# Nanobody design against an Amycolatopsis DUF2188 protein

The target is a DUF2188 domain-containing protein from Amycolatopsis.

Target sequence, possibly one domain of the protein: MAEGDVHTYYEDGLWKNRVEGGRRASNTSPRRVDAVLAGRQIARKRRVGHFVHTPEGEVETERDFRPRRTER

Starting nanobody, numbered sequentially rather than by an antibody scheme: QVQLVESGGGLVQAGDSLTLSCAASGRTSSIYVLGWFRQHPGKEREFVASIWSVIGITYYADSVKGRFTISRDDVKNMVYLQMNSLKPEDTAVYYCAAAERLRAGLSPEYYDYWGQGTQVTVSS

This is the structural model for those sequences.
């Protein structure tokens, strides 16, 4: 499990961002596009991966800001 | 290598509750997602529920939402499926599944490891 990866997901009517290792959502928005942009900025600053979930649970890598070394 | 073993299946009556367990062993630290699938006679396996290991995000199929709850115990390397208000249409073989990939989905093809399955039969 890569430390600090950011997940954008839908829960309880809101789009949320959660950082792996954190206990709570770091921000929320009623609009997917806003939450995705916020999550991307967090992932860029932290140099980690950014994953976006559909409300049903499909997941894609949105952006990958991890260092070029492939630590899996 | 990860091994998954389901238990807790059986015969119950409509309206009953039942808890399925899945014991994970091996290189479990590499698992991103744990899930439950089920297979009705003559049908393909269908998604039931999933839980992301570290962040704890859960997903449920519409047909079980509100009735089933997935949870995990990190200390024991166990994943549970609490099934409440069971219906005859919940009758199926239930499978525990695990994914190592950075991307996971609702299709069985996204899961790398599977248990042997446990039969749940709900009589009316």
């Amino acid at each position: 499990m890569a430390e600090g990866d950011v997940h954008t997901y839908y829960e309880d009517g809101l789009w949320k961002n959660r950082v792996e290792g954190g206990r709570r959502a770091s921000n929320t928005s009623p609009r997917r596009v806003d939450a995705v942009l916020a999550g991307r900025q967090i992932a860029r600053k932290r140099r980690v991966g950014h994953f976006v979930h559909t409300p049903e649970g499909e997941v894609e890598t949105e952006r990958d800001f991890r260092p070029r070394r492939t630590e899996r | 290598q990860v091994q998954l073993v389901e238990s807790g299946g059986g015969l119950v009556q409509a309206g009953d509750s039942l808890t399925l367990s899945c014991a994970a062993s091996g290189r479990t630290s590499s698992i991103y997602v744990l899930g439950w699938f089920r297979q009705h006679p003559g049908k393909e396996r269908e998604f039931v529920a999933s839980i992301w290991s570290v962040i704890g995000i859960t997903y449920y199929a519409d047909s079980v939402k509100g009735r089933f709850t997935i949870s995990r115990d990190d200390v024991k390397n166990m994943v549970y499926l609490q099934m409440n208000s069971l219906k005859p249409e919940d009758t199926a073989v239930y499978y525990c599944a695990a994914a190592e990939r950075l991307r996971a989905g609702l299709s069985p093809e996204y899961y790398d490891y599977w248990g042997q399955g446990t039969q749940v039969t709900v009589s009316s």

Every structure and outcome here is a prediction, and none rests on a binding measurement.

## Around the target's Glu20 and Glu58

V54L + I57V + L102N is predicted to boost binding greatly over the starting nanobody. In CDR3, Leu102 only rests against the target's Phe51, whereas Asn102 keeps that contact and hydrogen-bonds to Asp5 and Glu20. An amide suits this spot because it can donate hydrogen bonds to acidic side chains. In CDR2, Leu54 stays against the target's Glu20 and adds a backbone hydrogen bond with Gly21, while Val57 meets Tyr9 as Ile57 did. Binder positions 32 and 54 both let go of the target's Met1. The new polar contacts may explain the gain, though no single swap can take the credit. This variant becomes the working design.

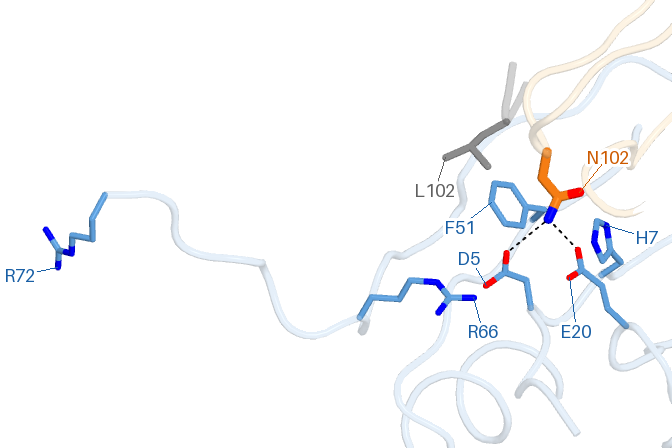
L102N near the target's Asp5, Glu20 and Phe51, with the old side chain in gray, the new one in orange and target residues in blue. These views use one predicted model apiece and draw its polar contacts as dashes; the text follows the consensus of the predictions, so the two can differ.

L106H + Y110K ranks worse than the working design. Leu106, in CDR3, lies along the target loop formed by Glu56, Gly57 and Glu58. His106 makes hydrogen bonds to this loop but gives up the packing against Gly57 and Glu58. Lys110 forms a salt bridge with Glu58, which Tyr110 only grazed, and the binder's Asn102 loses its bond to Asp5. The added polar contacts apparently do not repay these losses.

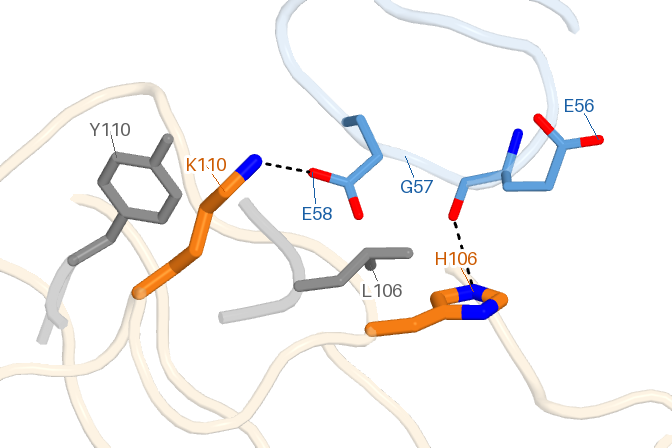
L106H + Y110K beside the target's Glu56, Gly57 and Glu58.

L54V + N102T + A104T is a poorer predicted binder. Returning to valine at 54 removes the backbone bond with the target's Gly21. Thr102 still touches Phe51 but bonds to neither Asp5 nor Glu20, perhaps because its polar group has less reach. Thr104 gains a backbone hydrogen bond with the target's Val59, seemingly too little to compensate.

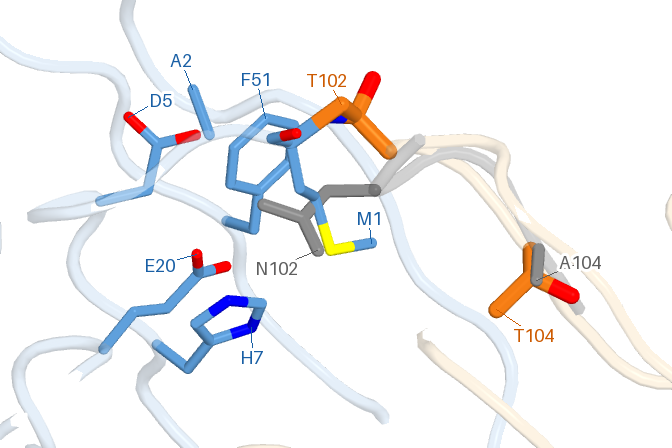
N102T + A104T with the target's Asp5, His7, Glu20 and Phe51.

L106P alone is predicted to diminish binding. Proline retains contact with the target's Glu58 but loses Glu56 and Gly57, and its ring restricts the CDR3 backbone. Elsewhere in the binder, Tyr32 regains the target's Met1 and Tyr110 bonds to Glu58, while Asn102 loses its bond to Glu20. Leucine's broader coverage of the loop seems to matter.

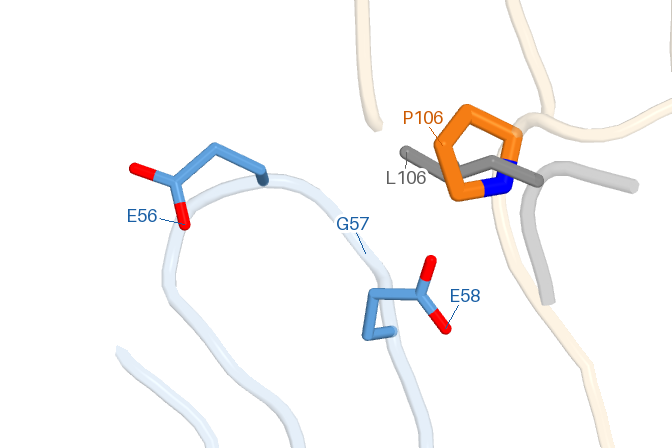
L106P beside the target's Glu56, Gly57 and Glu58.

## The target's strands and the adjoining loop

Y59H + N102D + L106V ranks far worse. In the working design, Tyr59 of CDR2 hydrogen-bonds to the target's His53 and lies against His53, Pro55, Glu56 and Gly57. The variant cannot be placed reliably on the target, so its contacts are unknown. Histidine and valine are smaller than the residues they replace, and Asp102 would bring a negative charge close to the target's Asp5 and Glu20. Any of these could contribute.

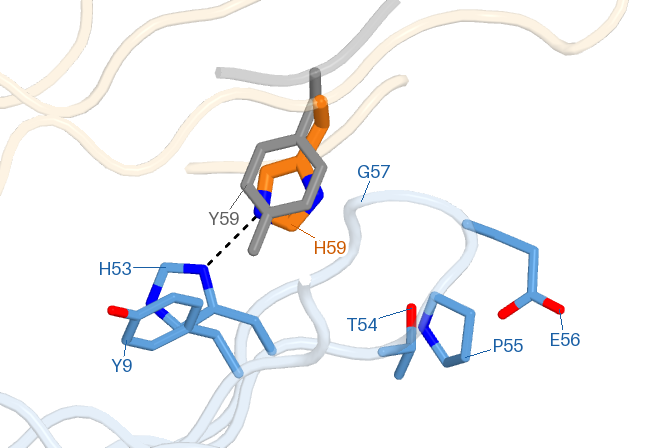
Y59H near the target's His53, Pro55, Glu56 and Gly57.

The predicted effect of Y59L + A104V is strongly negative. Again, no dependable binding arrangement emerges. Leucine has neither tyrosine's flat ring nor its hydroxyl, and valine adds bulk where Ala104 only skims the target's Gly57 and Val59. The two effects cannot be separated here.

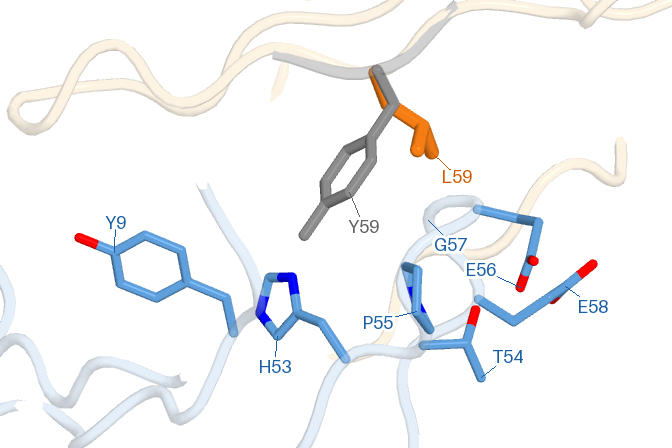
Y59L, overlaid on the earlier design's pose, near the target's His53, Pro55 and Gly57.

I55T is predicted to be very harmful. Ile55, in CDR2, sits against the target's His7, Arg18 and Glu20, and makes a hydrogen bond to Arg18 through the backbone. With threonine, the model no longer settles on a complex. Threonine is branched like isoleucine but smaller and more polar, which suggests that this site needs nonpolar bulk. Even charged target residues offer carbon-rich stems to pack against.

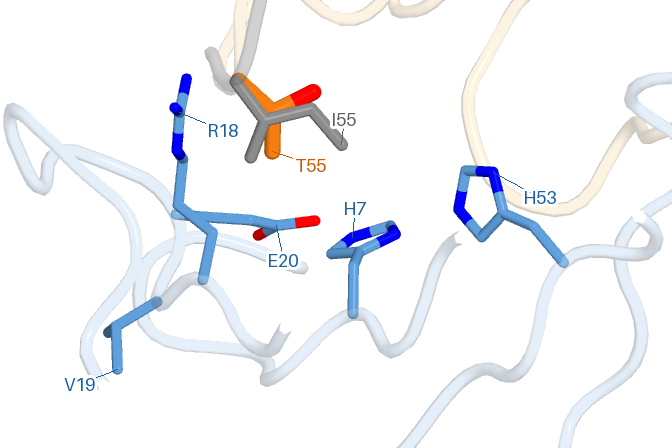
I55T among the target's His7, Arg18 and Glu20.

N102Y + A104N + G105K is a much poorer predicted binder. Tyr102 lies against the target's His7 and Phe51 and keeps a hydrogen bond to Glu20, but not to Asp5. Asn104 only brushes Glu58, and Lys105 finds no lasting partner. The binder's Tyr59 also loses contact with the target's Pro55. Three larger side chains may crowd CDR3 and disturb the neighboring fit.

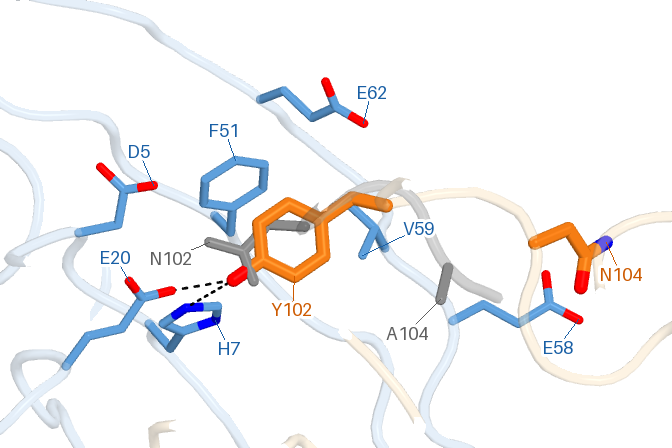
N102Y + A104N with the target's Asp5, His7, Glu20, Phe51 and Glu58.

I55S also ranks far worse. Serine has even less carbon than threonine to lay against the target's His7, Arg18 and Glu20, and the position of the nanobody becomes uncertain. This supports the inference that a small polar residue cannot fill isoleucine's place.

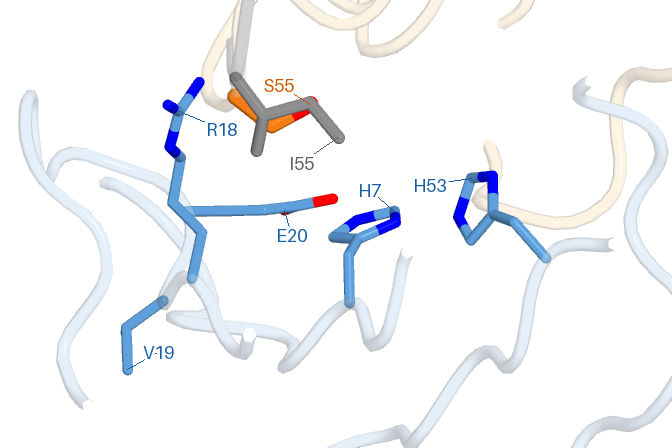
I55S among the target's His7, Arg18 and Glu20.

For G105H, the predicted effect is negative. Gly105 sits at the edge of contact with the target's Gly57 and Glu58, and histidine manages only a faint touch on Val59. The binder's Asn102 meanwhile loses its bond to Glu20. The ring gains little and may alter the shape of CDR3.

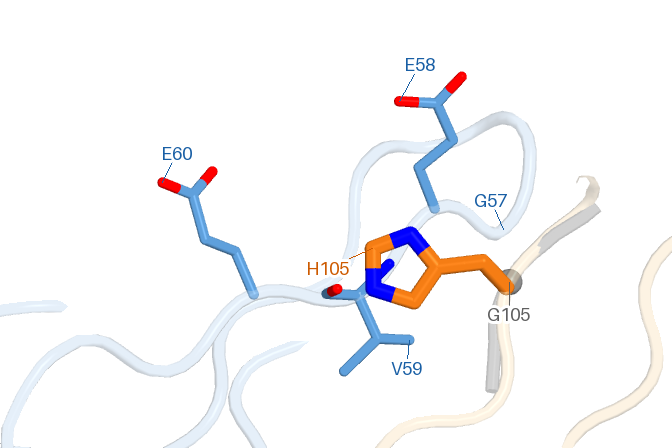
G105H near the target's Gly57, Glu58 and Val59.

Y59I is predicted to diminish binding sharply. No reliable complex is found, and this time the loss of Tyr59 is the only change. Isoleucine cannot reproduce a side-chain hydrogen bond to the target's His53 or spread a flat face across the adjoining loop. Hydrophobicity alone appears insufficient.

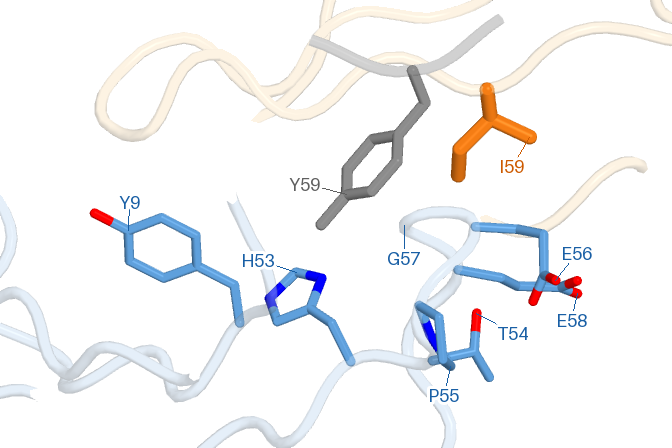
Y59I near the target's His53, Pro55, Glu56 and Gly57.

I55N + A104L ranks far worse, with no trustworthy placement on the target. Asparagine is close to isoleucine in size but polar, so the outcome agrees with a need for nonpolar contact at 55. The bulkier Leu104 may share the blame.

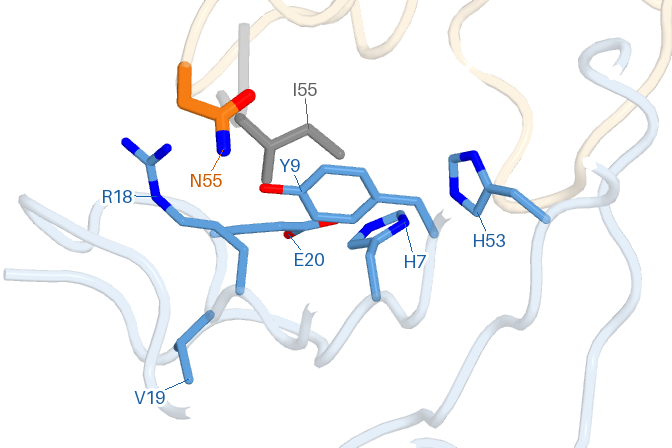
I55N, overlaid on the earlier design's pose, among the target's His7, Arg18 and Glu20.

Y59R is predicted to be highly harmful. Arginine is long, can donate hydrogen bonds and might be expected to suit the target's nearby Glu56, yet the model finds no convincing complex. Together with Y59I, this suggests that the site favors tyrosine's particular pairing of a rigid ring and a hydroxyl.

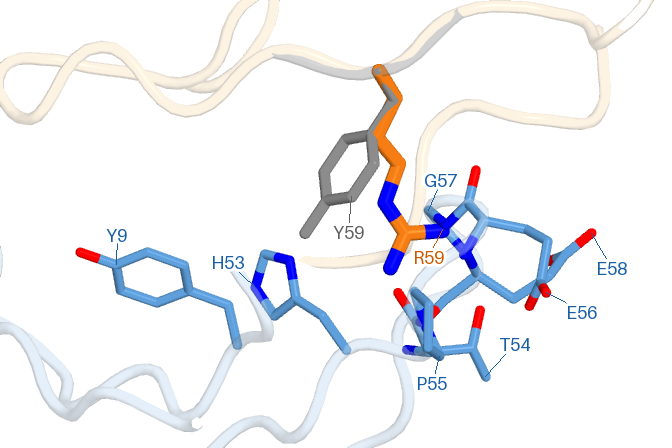
Y59R, overlaid on the earlier design's pose, near the target's His53, Pro55 and Glu56.

## CDR3 beside the target's Gly57

A104G + G105S is a better predicted binder. Where Gly105 made only glancing contact, Ser105 nestles against the target's Gly57 and hydrogen-bonds to its backbone, including a main-chain to main-chain bond. A target glycine leaves its backbone accessible, which suits a small polar partner. Gly104 touches little, but its flexibility may let serine settle into place. The binder's Tyr110 now rests against Glu58 and bonds to it. Asn102 loses its bonds to Asp5 and Glu20, so these are evidently not essential to a good ranking. Both swaps enter the working design, with their separate contributions unknown.

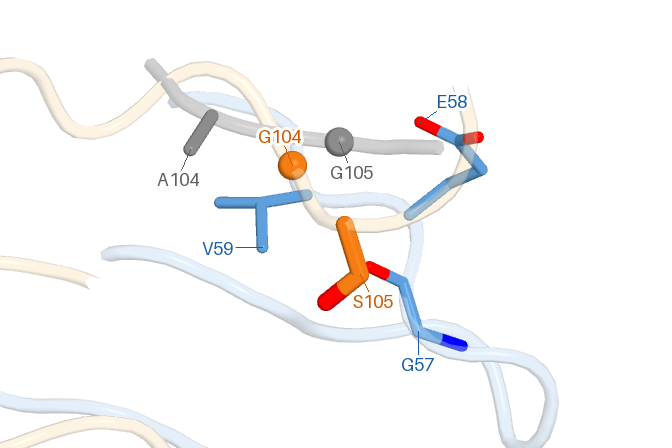
A104G + G105S beside the target's Gly57, Glu58 and Val59.

## CDR1 and CDR2 near the target's Glu20 and His53

Y32K + L54A is predicted to be harmless, ranking about level with the working design. In CDR1, Tyr32 only grazes the target's Asp5 and Glu20, whereas Lys32 forms a salt bridge with Glu20. Ala54 still touches Glu20, and Asn102 recovers its bonds to Asp5 and Glu20 and meets His7. However, Ser105 loses its packing and main-chain bond with Gly57, and Tyr110 loses its bond to Glu58. Gains and losses seem to cancel, and the pair is not kept.

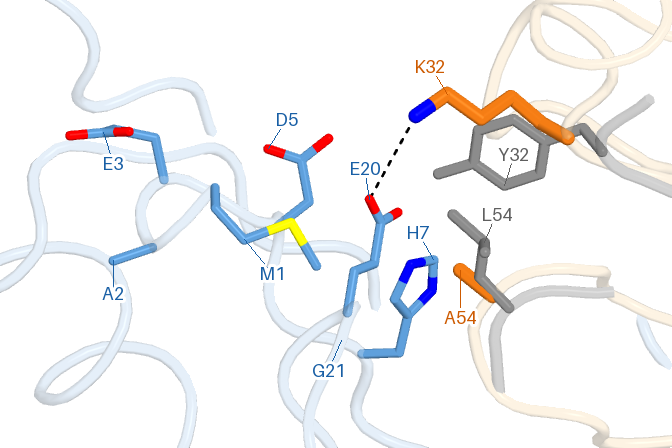
Y32K + L54A near the target's Asp5, Glu20 and Gly21.

L54H + Y59D ranks far worse, and its binding arrangement is unresolved. Histidine replaces the leucine that rests on the target's Glu20. Aspartate removes the ring at 59 and would put a negative charge near the target's Glu56. Since losing Tyr59 is enough to cause large drops in other variants, little can be concluded about His54.

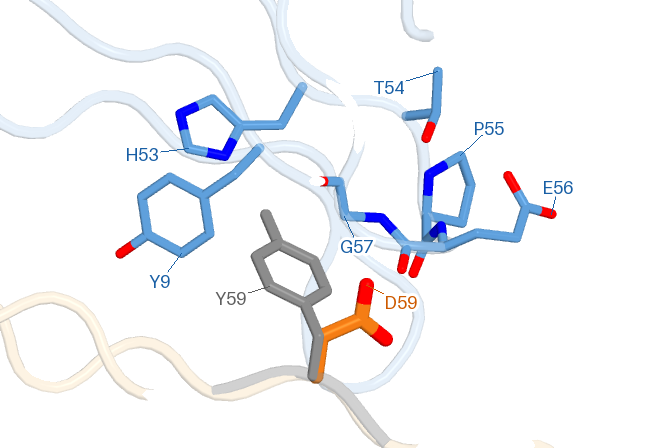
Y59D, overlaid on the earlier design's pose, near the target's His53, Pro55 and Glu56.

Y32K by itself is predicted to be helpful. Lysine again forms a salt bridge with the target's Glu20, its long, positively charged side chain suiting an acidic patch that tyrosine hardly engaged. Asn102 gains contact with His7 and a bond to Glu20, and Leu106 gains contact with Gly57. This variant differs from Y32K + L54A only at 54, implying that alanine there offsets the benefit of lysine. Lys32 joins the working design.

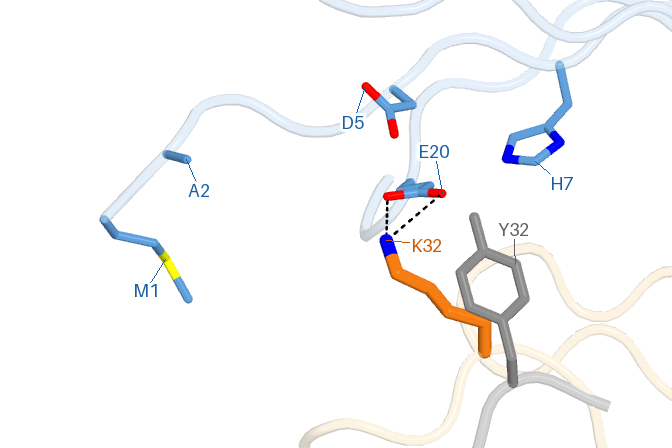
Y32K near the target's Asp5, His7 and Glu20.

## CDR3 along the target's Glu56 to Val59

R103N + L106I is predicted to diminish binding. Position 103 only brushes the target's Val59 with either residue, although the swap removes a positive charge from a binder facing an acidic surface. Ile106 keeps Gly57 and Glu58 but loses Glu56, and Tyr110 loses its bond to Glu58. Lys32 and Asn102 both gain interactions with Asp5. The contacts are mixed, but poorer coverage of the target loop is a plausible cause.

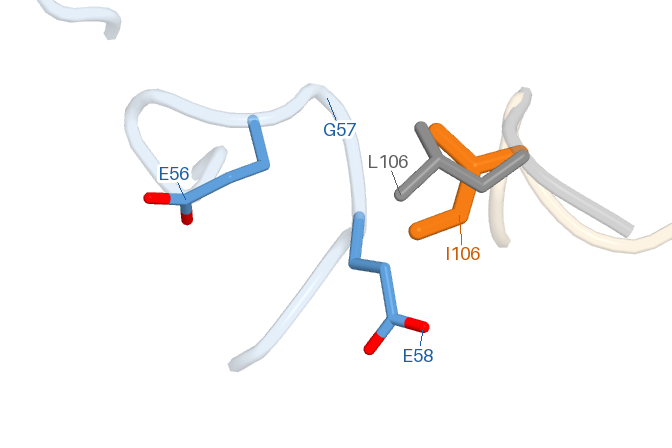
L106I beside the target's Glu56, Gly57 and Glu58.

S105H + L106N is a far poorer predicted binder. His105 trades serine's bonds with the target's Gly57 for bonds to Glu56 and Glu58. Asn106 also bonds to Glu58 but no longer lies against Glu56 or Gly57. In CDR2, Ile55 gains contact with the target's Tyr9, but Tyr59 loses its bond to His53 and its packing against His53 and Pro55. The new CDR3 bonds seem to come at the expense of a more valuable contact.

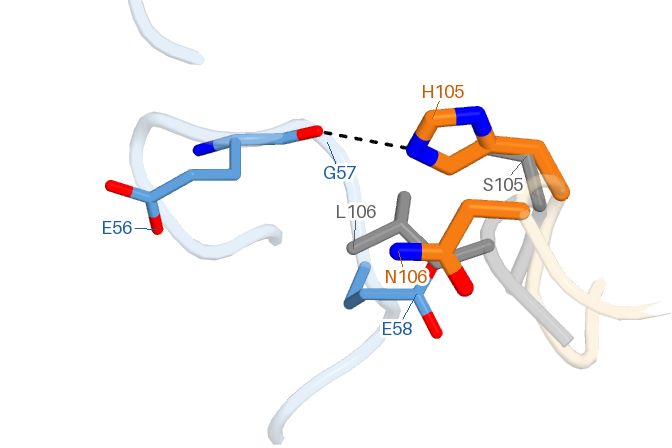
S105H + L106N beside the target's Glu56, Gly57 and Glu58.

## The interface as a whole

The best design overall carries Y32K + V54L + I57V + L102N + A104G + G105S. It ranks far better than the starting nanobody, and its interface is predicted with confidence.

Final sequence: QVQLVESGGGLVQAGDSLTLSCAASGRTSSIKVLGWFRQHPGKEREFVASIWSLIGVTYYADSVKGRFTISRDDVKNMVYLQMNSLKPEDTAVYYCAAAERNRGSLSPEYYDYWGQGTQVTVSS

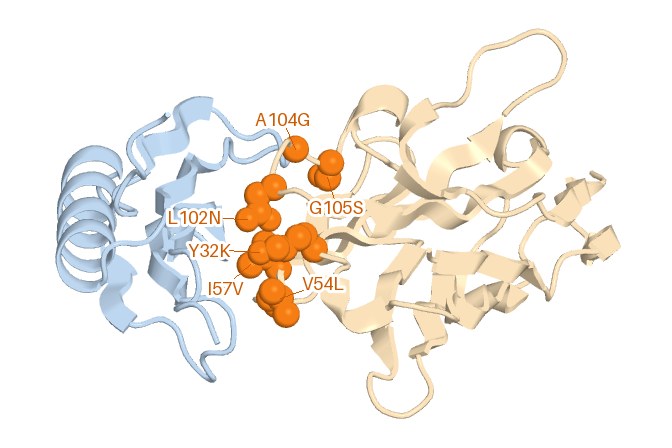
The whole final complex, with the target in pale blue, the binder in pale orange and side chains that differ from the start as orange spheres.

The predictions favor a binder anchored by CDR2. They call for nonpolar Ile55 against the target's His7, Arg18 and Glu20, and for the ring and hydroxyl of Tyr59 at His53 and the adjoining loop. Leucine is preferred to alanine at 54. Trp52 lies against the target's His7, His53 and Val59, though it is never varied, and Val57 covers Tyr9.

Around this core, the predictions favor a positive charge at binder position 32 and a compact amide at 102, both facing the target's Glu20. Along the loop from Glu56 to Glu58, they favor the small pair Gly104 and Ser105, with Leu106 providing broad contact and Tyr110 bonding to Glu58.

The changes to avoid are polar residues at 55, replacement of Tyr59, and proline at 106. Bulky residues at 104 or 105 and other replacements for Leu106 also fare poorly, although mostly in combination with other swaps. Extra hydrogen bonds or salt bridges are predicted to help only when the existing fit of CDR2 and CDR3 is largely preserved.